Side-chain chemistry of a minibinder against an eCIS core domain

A protein surface that mixes oily, aromatic and charged groups poses a chemical problem: a partner must displace water from it without leaving polar atoms stranded. The surface here belongs to an eCIS core domain-containing protein from Hahellaceae, and the partner is a 67-residue helical minibinder. All structures and binding changes below come from computational modelling, not from measurement.

Target sequence: MVYSLDARRHCTPVQASFLGGPMTVRLLRPGRPLPEEVKTTLAPYIAEIDLQRARTHIGIPWYVYGKPCAFTFGHHIYFAPGRYDPESPNGIALIAHELKHVQQFREDGRAGMSANYLYQYAKGRMRRKGHYAAYLDIAYEEAARSLQARVAADLIS

Starting binder: EEIIAIVVALLFAAADDDDDYSAIAFNLALYFLPKLIDNGGDPEAARRVRREVREFLREVRERRRRR

Structure prediction before any mutation:
């Protein structure tokens, strides 16, 4: 559900620019569990149930508009090609960002999180903010960015 | 407000089946919601957006049937 945007690097989401085609079959795969090393590294930050449940995928689903680095809905995390990097501090921090959304989905439910997210986004847009500014003001995204920054700082130091 | 309520109702109607439908409906809302807001209650624009949403949802159902 929730996007991760990185203004310093362009993301090139190949799947998102093609509405339709055979990509649908690939997007129905169950995904892969997180590597054990990533789970160990993120254990201080993320509840074990979310670490164990998460499923990663390469490729942004065809129905996702825009050029996000990653997209999460429920317990499924989708990365743009080249953006899944479980061995670098910034790559692990991005995974933590998306795992925060997995937790938020579990806590608020799919419908609850979707409605709250859309409400906050629409409120920002109705106050005439651009897309990025409205996105930044969403509480779910603020929490995920805060965790991402903390994980990155801890791993780099 | 009415626009948001319509989008949320469409999300729940489309999300009755599985996680993929819920994710698709959410992304539709995220894409079309700013278009509805920017056109500020223009009924012609709202009808165009609703038509596009219905066509998109029909495509989704066709793909699901082929599964």
């Amino acid at each position: 559900m929730v996007y991760s945007l990185d203004a310093r690097r362009h993301c090139t989401p190949v799947q998102a620019s093609f509405l339709g085609g055979p990509m649908t079959v690939r997007l129905l795969r169950p995904g892969r569990p997180l590597p054990e090393e990533v789970k160990t590294t993120l254990a201080p930050y993320i509840a074990e149930i979310d670490l164990q449940r998460a499923r990663t995928h390469i490729g942004i689903p065809w129905y996702v508009y825009g050029k996000p680095c990653a997209f999460t809905f429920g317990h499924h995390i989708y990365f743009a090609p080249g953006r899944y990097d479980p061995e670098s501090p910034n790559g692990i921090a991005l995974i933590a960002h998306e795992l925060k959304h997995v937790q938020q989905f579990r806590e608020d439910g799919r419908a609850g999180m979707s409605a709250n997210y859309l409400y906050q986004y629409a409120k920002g847009r109705m106050r005439r903010k651009g897309h990025y500014a409205a996105y930044l003001d969403i509480a779910y995204e603020e929490a995920a960015r805060s965790l991402q920054a903390r994980v990155a700082a801890d791993l780099i130091s | 407000e009415e626009i948001i309520a319509i989008v949320v109702a469409l999300l729940f109607a489309a999300a009755d089946d599985d996680d993929d439908y819920s994710a698709i409906a959410f992304n539709l809302a995220l894409y079309f919601l700013p278009k509805l807001i920017d056109n500020g209650g223009d009924p012609e624009a709202a009808r165009r957006v609703r038509r596009e949403v219905r066509e998109f949802l029909r495509e989704v159902r066709e793909r699901r049937r082929r599964r």

Each round makes substitutions in the incumbent, the best binder so far. The starting design has no reliably modelled placement on the target.

Round 1 makes p.Arg51Glu in helix 3, and our model suggests that recognition of the target is essentially unaffected. The charge reverses, but neither version docks convincingly, so there are no contacts to interpret. The start remains the incumbent.

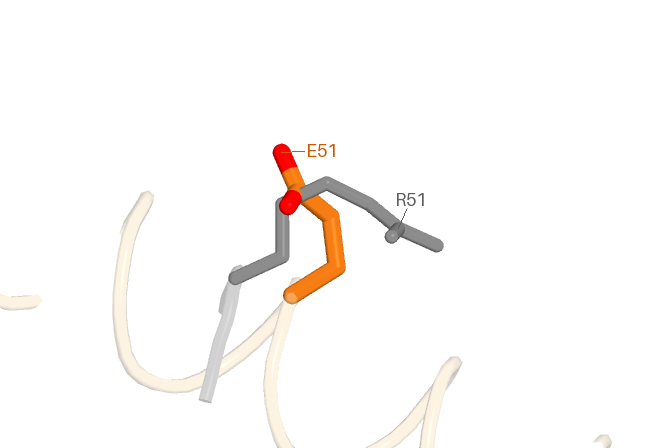
The p.Arg51Glu site, with no target residue near enough to draw; close-ups show old side chains in gray, new ones in orange and target residues in blue. Dashes in these pictures mark polar contacts in a single prediction; only those that persist from model to model count as bonds in the text.

Round 2 makes p.Phe26Asp in helix 2. Judged against the incumbent, the predicted hold is looser, and the variant is dropped. Trading an aromatic ring for a carboxylate plausibly removes useful nonpolar surface, though both placements are uncertain.

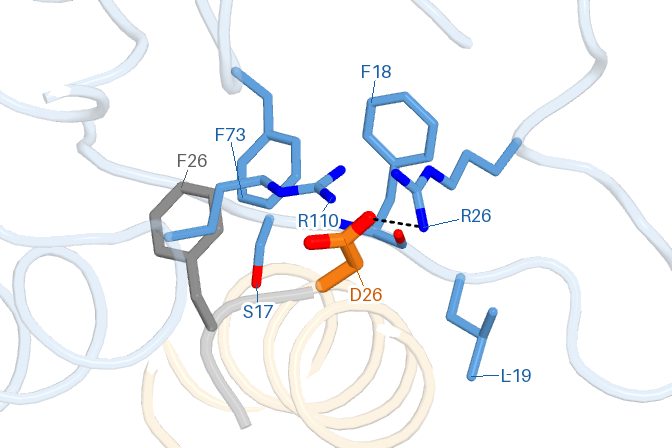
The p.Phe26Asp site near target Phe18, Phe73 and Arg110, with the old binder overlaid on the new pose.

Round 3 makes p.Val60Ile in helix 3. In simulations the variant is predicted to bind about as favorably as the incumbent, which stays. The extra carbon brings no dependable docking.

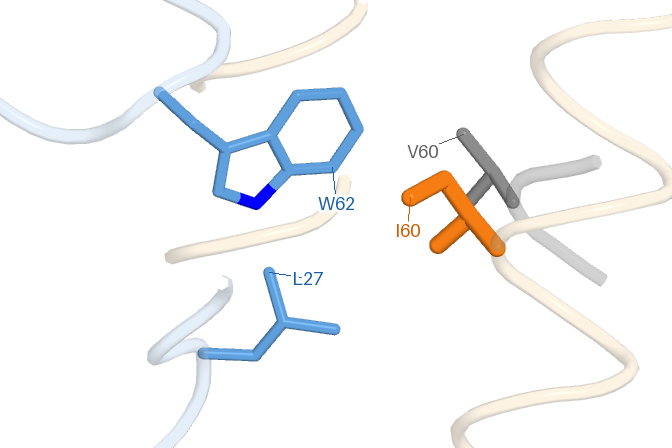
The p.Val60Ile site with target Leu27 and Trp62.

Round 4 combines p.Ile4Leu in helix 1 with p.Ala23Lys and p.Leu30Phe in helix 2, producing looser predicted binding. With the placement still unresolved, the loss cannot be assigned to the altered branching, the new charge or the ring. None is kept.

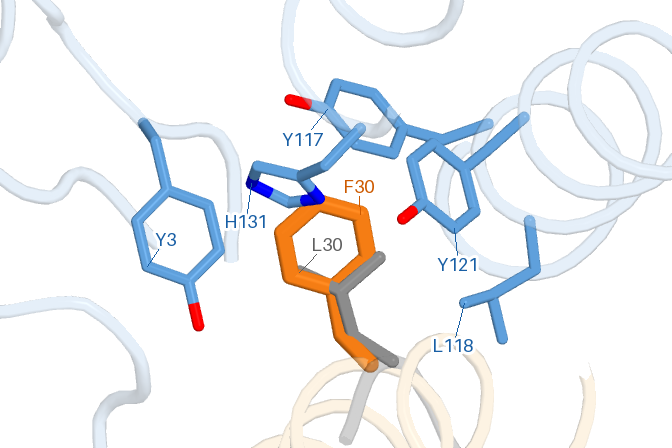
The p.Leu30Phe site with target Tyr3, Tyr117, Leu118 and Tyr121.

Round 5 tests p.Ile4Thr, and computed affinity roughly matches the incumbent's. A smaller, more polar side chain leaves the docking unsettled and is not adopted.

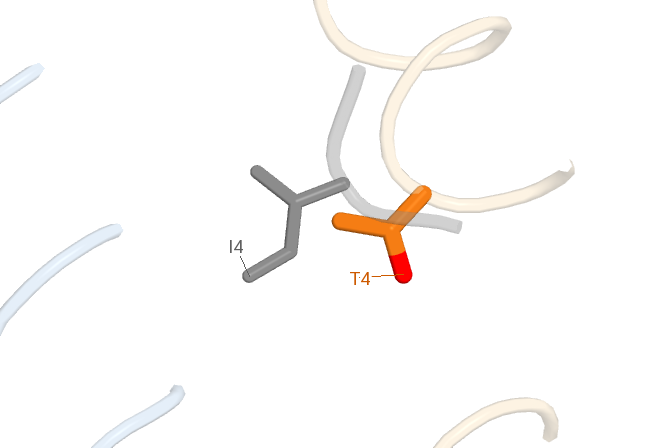
The p.Ile4Thr site, with the old binder overlaid on the new pose and no target residue near enough to draw.

Round 6 makes p.Ala23Met, which our model suggests has little effect on recognition. The longer, flexible side chain yields no trustworthy interface, and alanine stays.

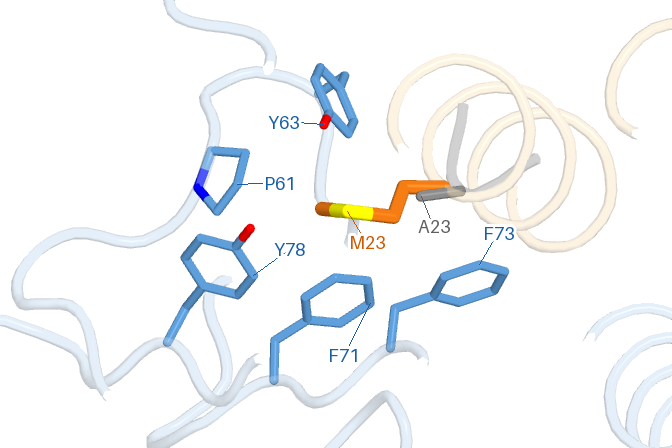
The p.Ala23Met site with target Tyr63, Phe71 and Phe73.

Round 7 makes p.Ile4Val, and the modelled hold is neither firmer nor looser. As with threonine, shrinking this residue does not settle the binder on the target. The incumbent is unchanged.

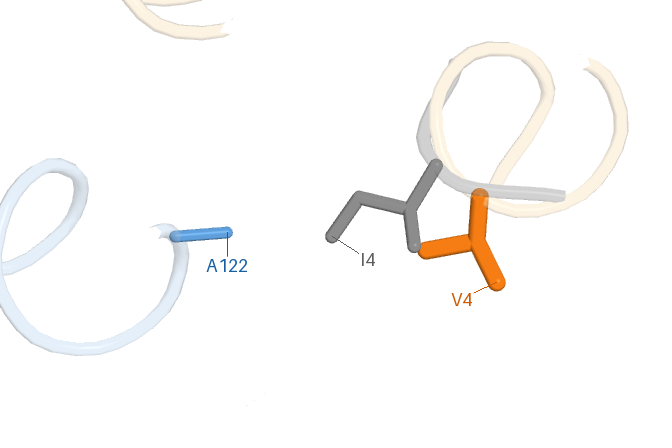
The p.Ile4Val site with target Ala122.

Round 8 makes p.Phe56Arg in helix 3. In simulations the variant is predicted to bind more favorably, and it becomes the incumbent. A credible placement now appears, with the arginine hydrogen-bonded to target Tyr65. Phenylalanine cannot form that bond, which may help select one orientation.

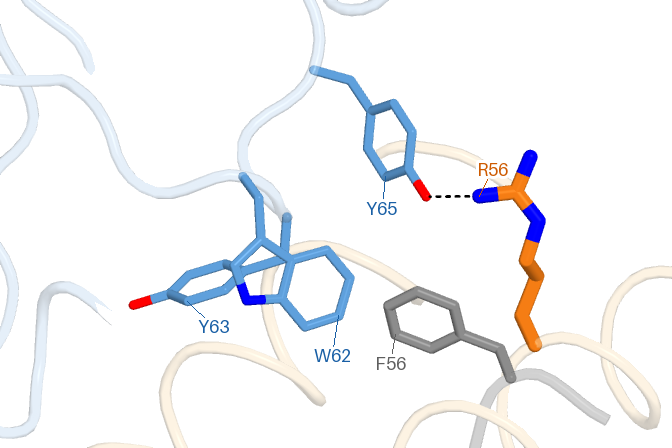
The p.Phe56Arg site with target Trp62, Tyr63 and Tyr65.

Round 9 combines p.Asp19Glu, p.Asp20Glu and p.Ile37Phe in helix 2, producing tighter predicted binding. All are carried forward. Asp19 only grazes target Arg110, whereas the longer Glu19 lies against both Arg110 and Phe73. Glu20 reaches target Leu27, where Asp20 has no lasting contact. Phe37 keeps the isoleucine's contacts with target Ala122 and Met126 and adds Arg125.

Nearby, binder Leu33 gains target Tyr121 and binder Pro34 gains target His131, while binder Leu30 loses target Leu118 and Tyr121. Greater reach at both ends of the helix is a plausible explanation, but no single substitution can take the credit.

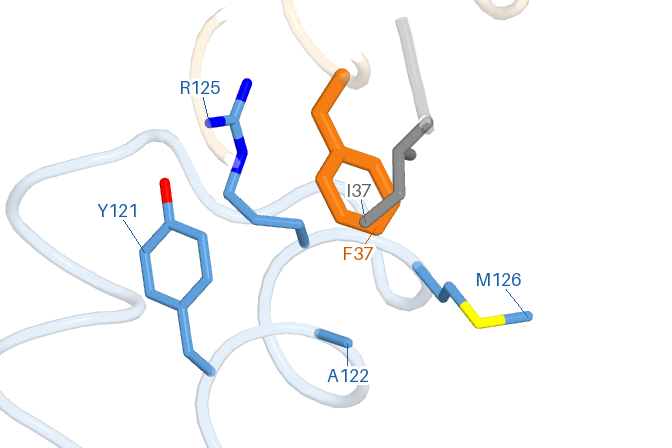
The p.Ile37Phe site with target Tyr121, Ala122, Arg125 and Met126.

Round 10 tests p.Leu33Gly; computed affinity falls steeply, and leucine stays. Leu33 rests on target Leu118 and Tyr121, and without it the binder has no reliable placement. Glycine removes that nonpolar packing and also tends to destabilize helices, so both effects probably contribute.

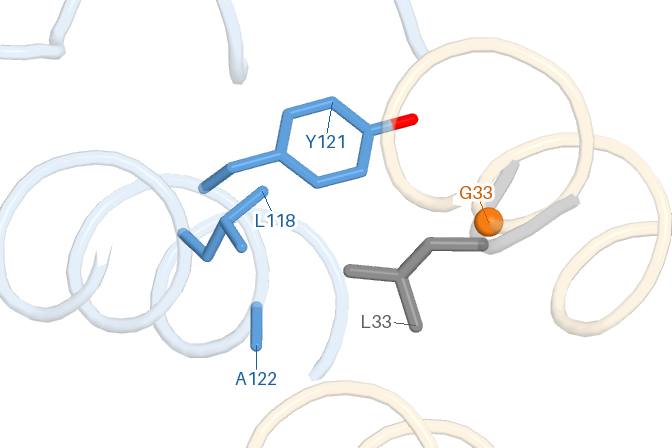
The p.Leu33Gly site with target Leu118, Tyr121 and Ala122.

Round 11 makes p.Ile24Arg in helix 2, which our model suggests hinders recognition. Both side chains touch target Trp62 and Tyr63, so the contacts alone do not explain the loss. A compact hydrocarbon may suit these rings better than a flexible, charged chain. Isoleucine is retained.

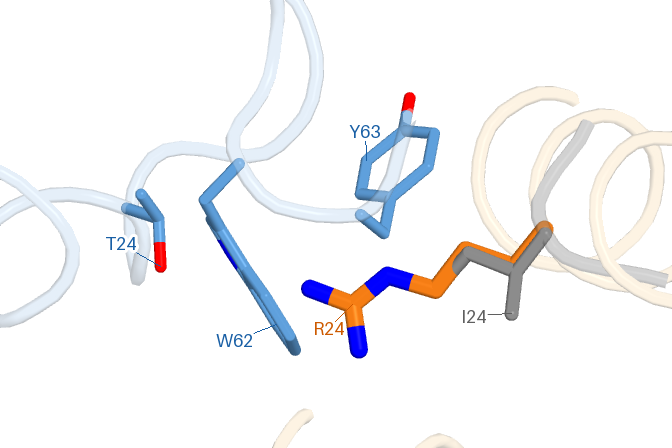
The p.Ile24Arg site with target Thr24, Trp62 and Tyr63.

Round 12 makes p.Glu19Arg, and the predicted hold is looser, so glutamate stays. The arginine still meets target Phe73 and Arg110 and adds His76, but the binder shifts. Binder Asp16 loses its backbone hydrogen bond to Arg110, and binder Ile24 leaves target Trp62, although binder Leu30 regains target Leu118. Placing a positive charge beside Arg110 may drive the shift.

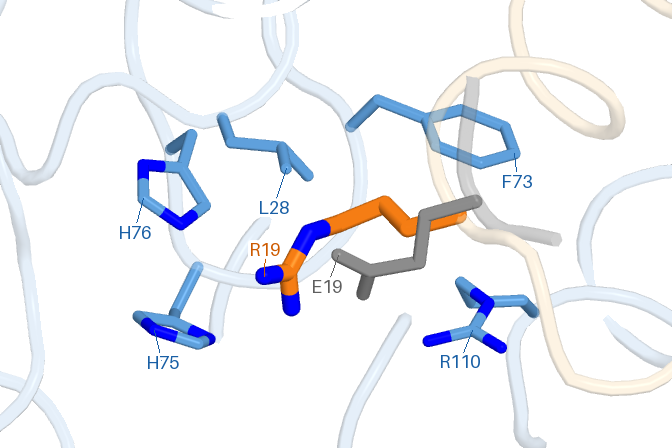
The p.Glu19Arg site with target Phe73, His76 and Arg110.

Round 13 makes p.Pro34Val in helix 2. The simulated complex gives the variant more favorable predicted binding, and it takes over as incumbent. Proline touches target Tyr121 and His131, while valine sits against Tyr121 and Tyr65. Binder Leu30 exchanges target Tyr117 for Leu118 and Tyr121, and binder Ile24 loses target Trp62. Valine restores the backbone NH that proline lacks, which may let the helix seat better while keeping a nonpolar group against the tyrosines.

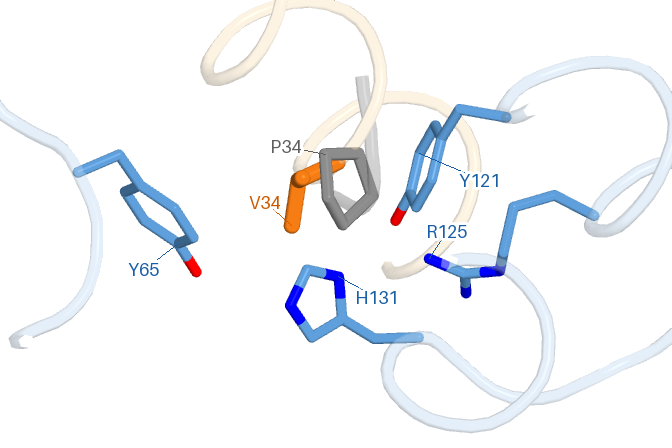
The p.Pro34Val site with target Tyr65, Tyr121 and His131.

Round 14 combines p.Glu19Leu and p.Ala23Phe with p.Glu59Thr in helix 3, producing much looser predicted binding. All are discarded. Leu19 touches target Phe73 and Arg110, where the incumbent's glutamate now touches Phe73 and His76. Phe23 adds target Phe71 to the alanine's Tyr63 and Phe73, but binder Asn27 loses Phe71. Thr59 gives up a faint contact with target Leu19. The bulky ring may crowd out Asn27, and the lost acid near Arg110 may also matter, but the effects cannot be separated.

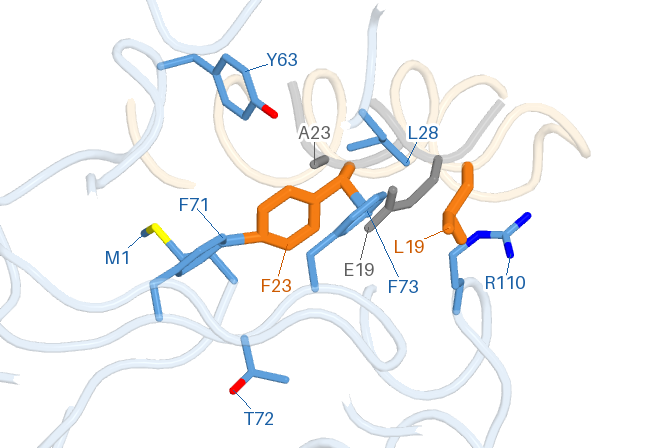
The p.Ala23Phe and p.Glu19Leu sites with target Tyr63, Phe71, Phe73 and Arg110.

Round 15 tests p.Ala23Ser, p.Phe26Leu and p.Leu33Glu together; computed affinity drops sharply, and the incumbent stays. In the incumbent, Ala23 meets target Tyr63 and Phe73, Phe26 nestles among target Met1, Phe73, Ser114, Tyr117 and Leu118, and Leu33 covers target Leu118 and Tyr121. The variant no longer docks reliably. Each change shrinks a nonpolar contact or makes it polar, consistent with the earlier losses at positions 26 and 33, though their shares are unknown.

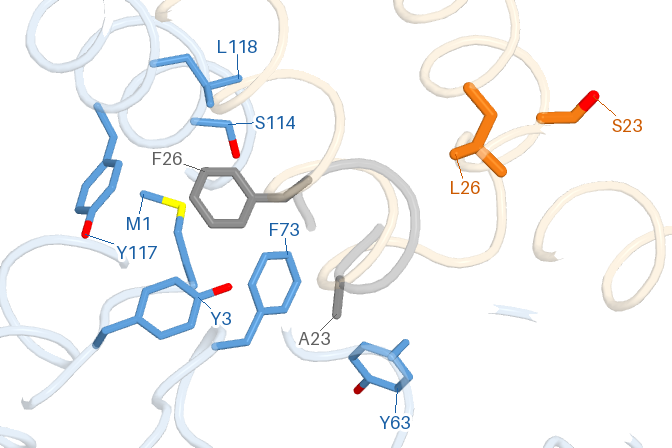
The p.Phe26Leu and p.Ala23Ser sites near target Tyr63, Phe73 and Tyr117, with the variant overlaid on the earlier design's pose.

Round 16 combines p.Asn27Gly, p.Leu28Ala and p.Val34Ala in helix 2, which our model suggests severely hinders recognition. None is kept. Asn27 hydrogen-bonds to target Tyr3 and lies against Tyr63, Val64 and Phe71, and Leu28 meets target Phe18. Their replacements merely brush Tyr63, while Ala34 still reaches target Tyr65 and Tyr121.

New contacts from binder Leu11, Ile24 and Asp38, to target Leu118, Trp62 and Tyr65 respectively, do not compensate. Hollowing out the middle of the interface is the likely cause, with no substitution isolated.

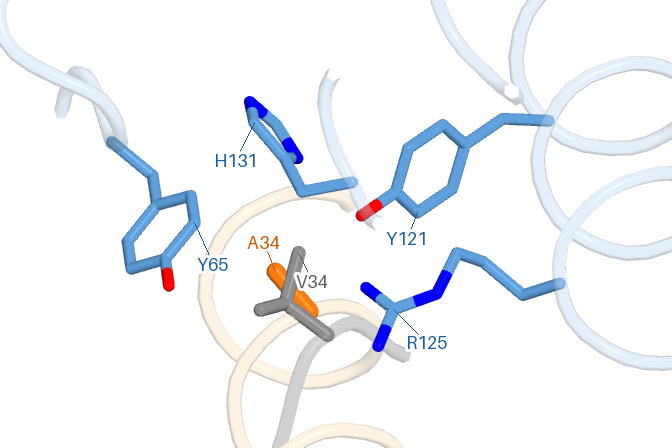
The p.Val34Ala site with target Tyr65, Tyr121 and His131.

Round 17 makes p.Leu57Phe in helix 3, and the modelled hold is firmer, giving a new incumbent. Neither side chain steadily touches the target, though binder Glu52 gains contact with target Leu19. The benefit may be indirect, perhaps through packing within the binder.

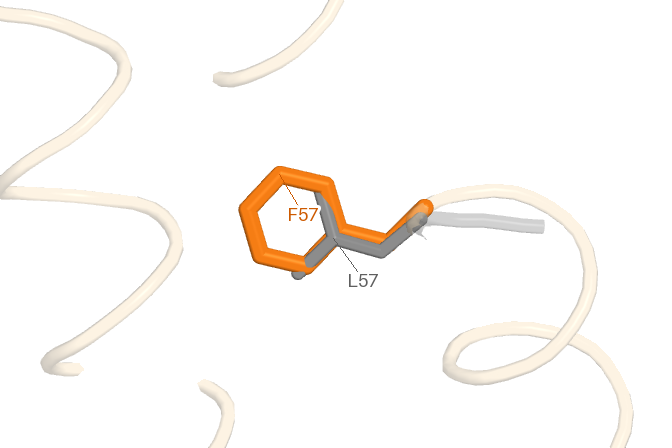
The p.Leu57Phe site, with no target residue near enough to draw.

Round 18 makes p.Gly40Arg in the loop after helix 2. In simulations the variant is predicted to bind more favorably than the incumbent, and it is carried forward. Glycine has no lasting target contact, but arginine hydrogen-bonds to the backbone of target Arg125. Binder Glu19 also picks up target Phe73. The new bond apparently outweighs the cost of sitting near Arg125's positive charge.

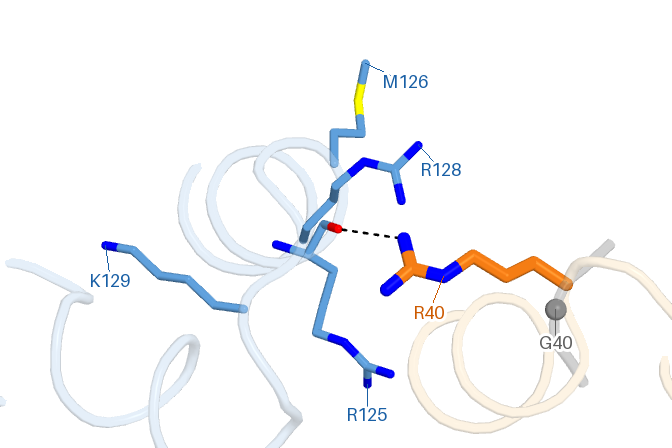
The p.Gly40Arg site with target Arg125, Met126, Arg128 and Lys129.

Round 19 makes p.Ser22Gln in helix 2, producing far looser predicted binding, so serine stays. Glutamine keeps the contact with target Phe73 and adds a hydrogen bond to Arg110, and binder Val60 reaches target Trp62. However, binder Leu11 loses target Ala115 and Leu118, and binder Ala15 loses target Ala111. The longer side chain seems to pry helix 1 away, at a cost the hydrogen bond cannot repay.

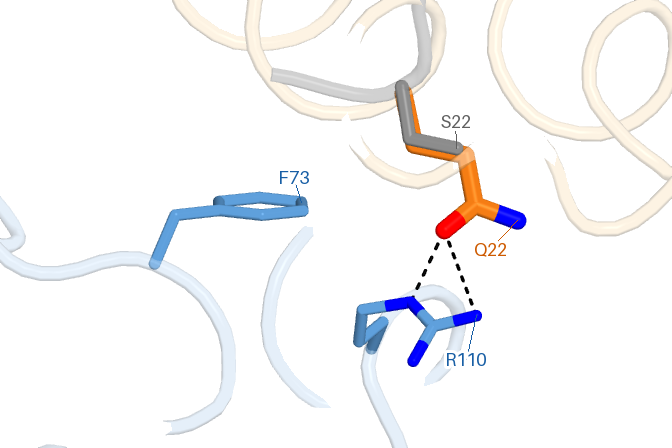
The p.Ser22Gln site with target Phe73 and Arg110.

The best design overall is the round 18 variant, carrying p.Asp19Glu, p.Asp20Glu, p.Pro34Val, p.Ile37Phe, p.Gly40Arg, p.Phe56Arg and p.Leu57Phe. It has a confidently modelled interface and is predicted to bind far better than the start.

Final binder: EEIIAIVVALLFAAADDDEEYSAIAFNLALYFLVKLFDNRGDPEAARRVRREVRERFREVRERRRRR

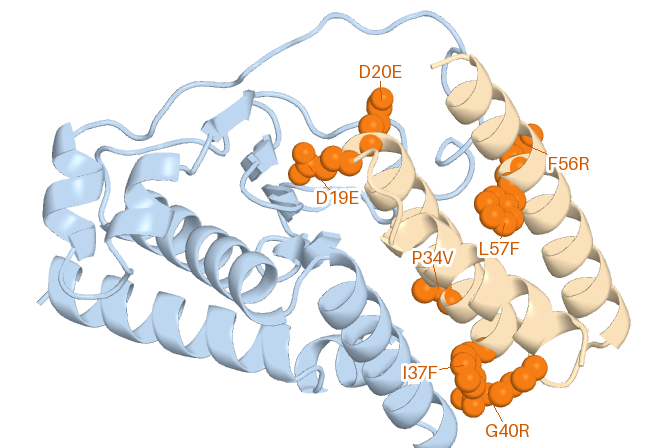
The final complex, with the target pale blue, the binder pale orange and side chains that differ from the start as orange spheres.

The predictions favor a binder whose helix 2 presents a continuous, mostly nonpolar face. That means an aromatic Phe26 against target Phe73, Tyr117 and Leu118, aliphatic Leu30 and Leu33 against Leu118 and Tyr121, and Val34 against Tyr65 and Tyr121. Binder Ile24, Leu28 and Tyr31 cover target Tyr63, Phe18 and Tyr65, and Phe37 reaches target Ala122 and Met126. Within this face, Asn27 supplies a hydrogen bond to target Tyr3. Small residues at binder positions 22 and 23 appear to suit the space near target Phe73, with Ser22 letting helix 1 rest on the target through Leu11 and Ala15.

Polar groups are favored around the rim. In the final model, binder Glu20 and Asp38 form salt bridges with target Arg26 and Arg125, binder Asp16 and Asp17 make backbone hydrogen bonds with target Arg110, and binder Arg40 bonds to the backbone of Arg125. Binder Arg56 and Phe57 each improve predicted binding when introduced, though neither steadily contacts the target in the final model. The predictions argue against arginine at binder positions 19 and 24, proline at 34, stripping side chains from the central face, and adding a hydrogen bond at the expense of neighboring packing.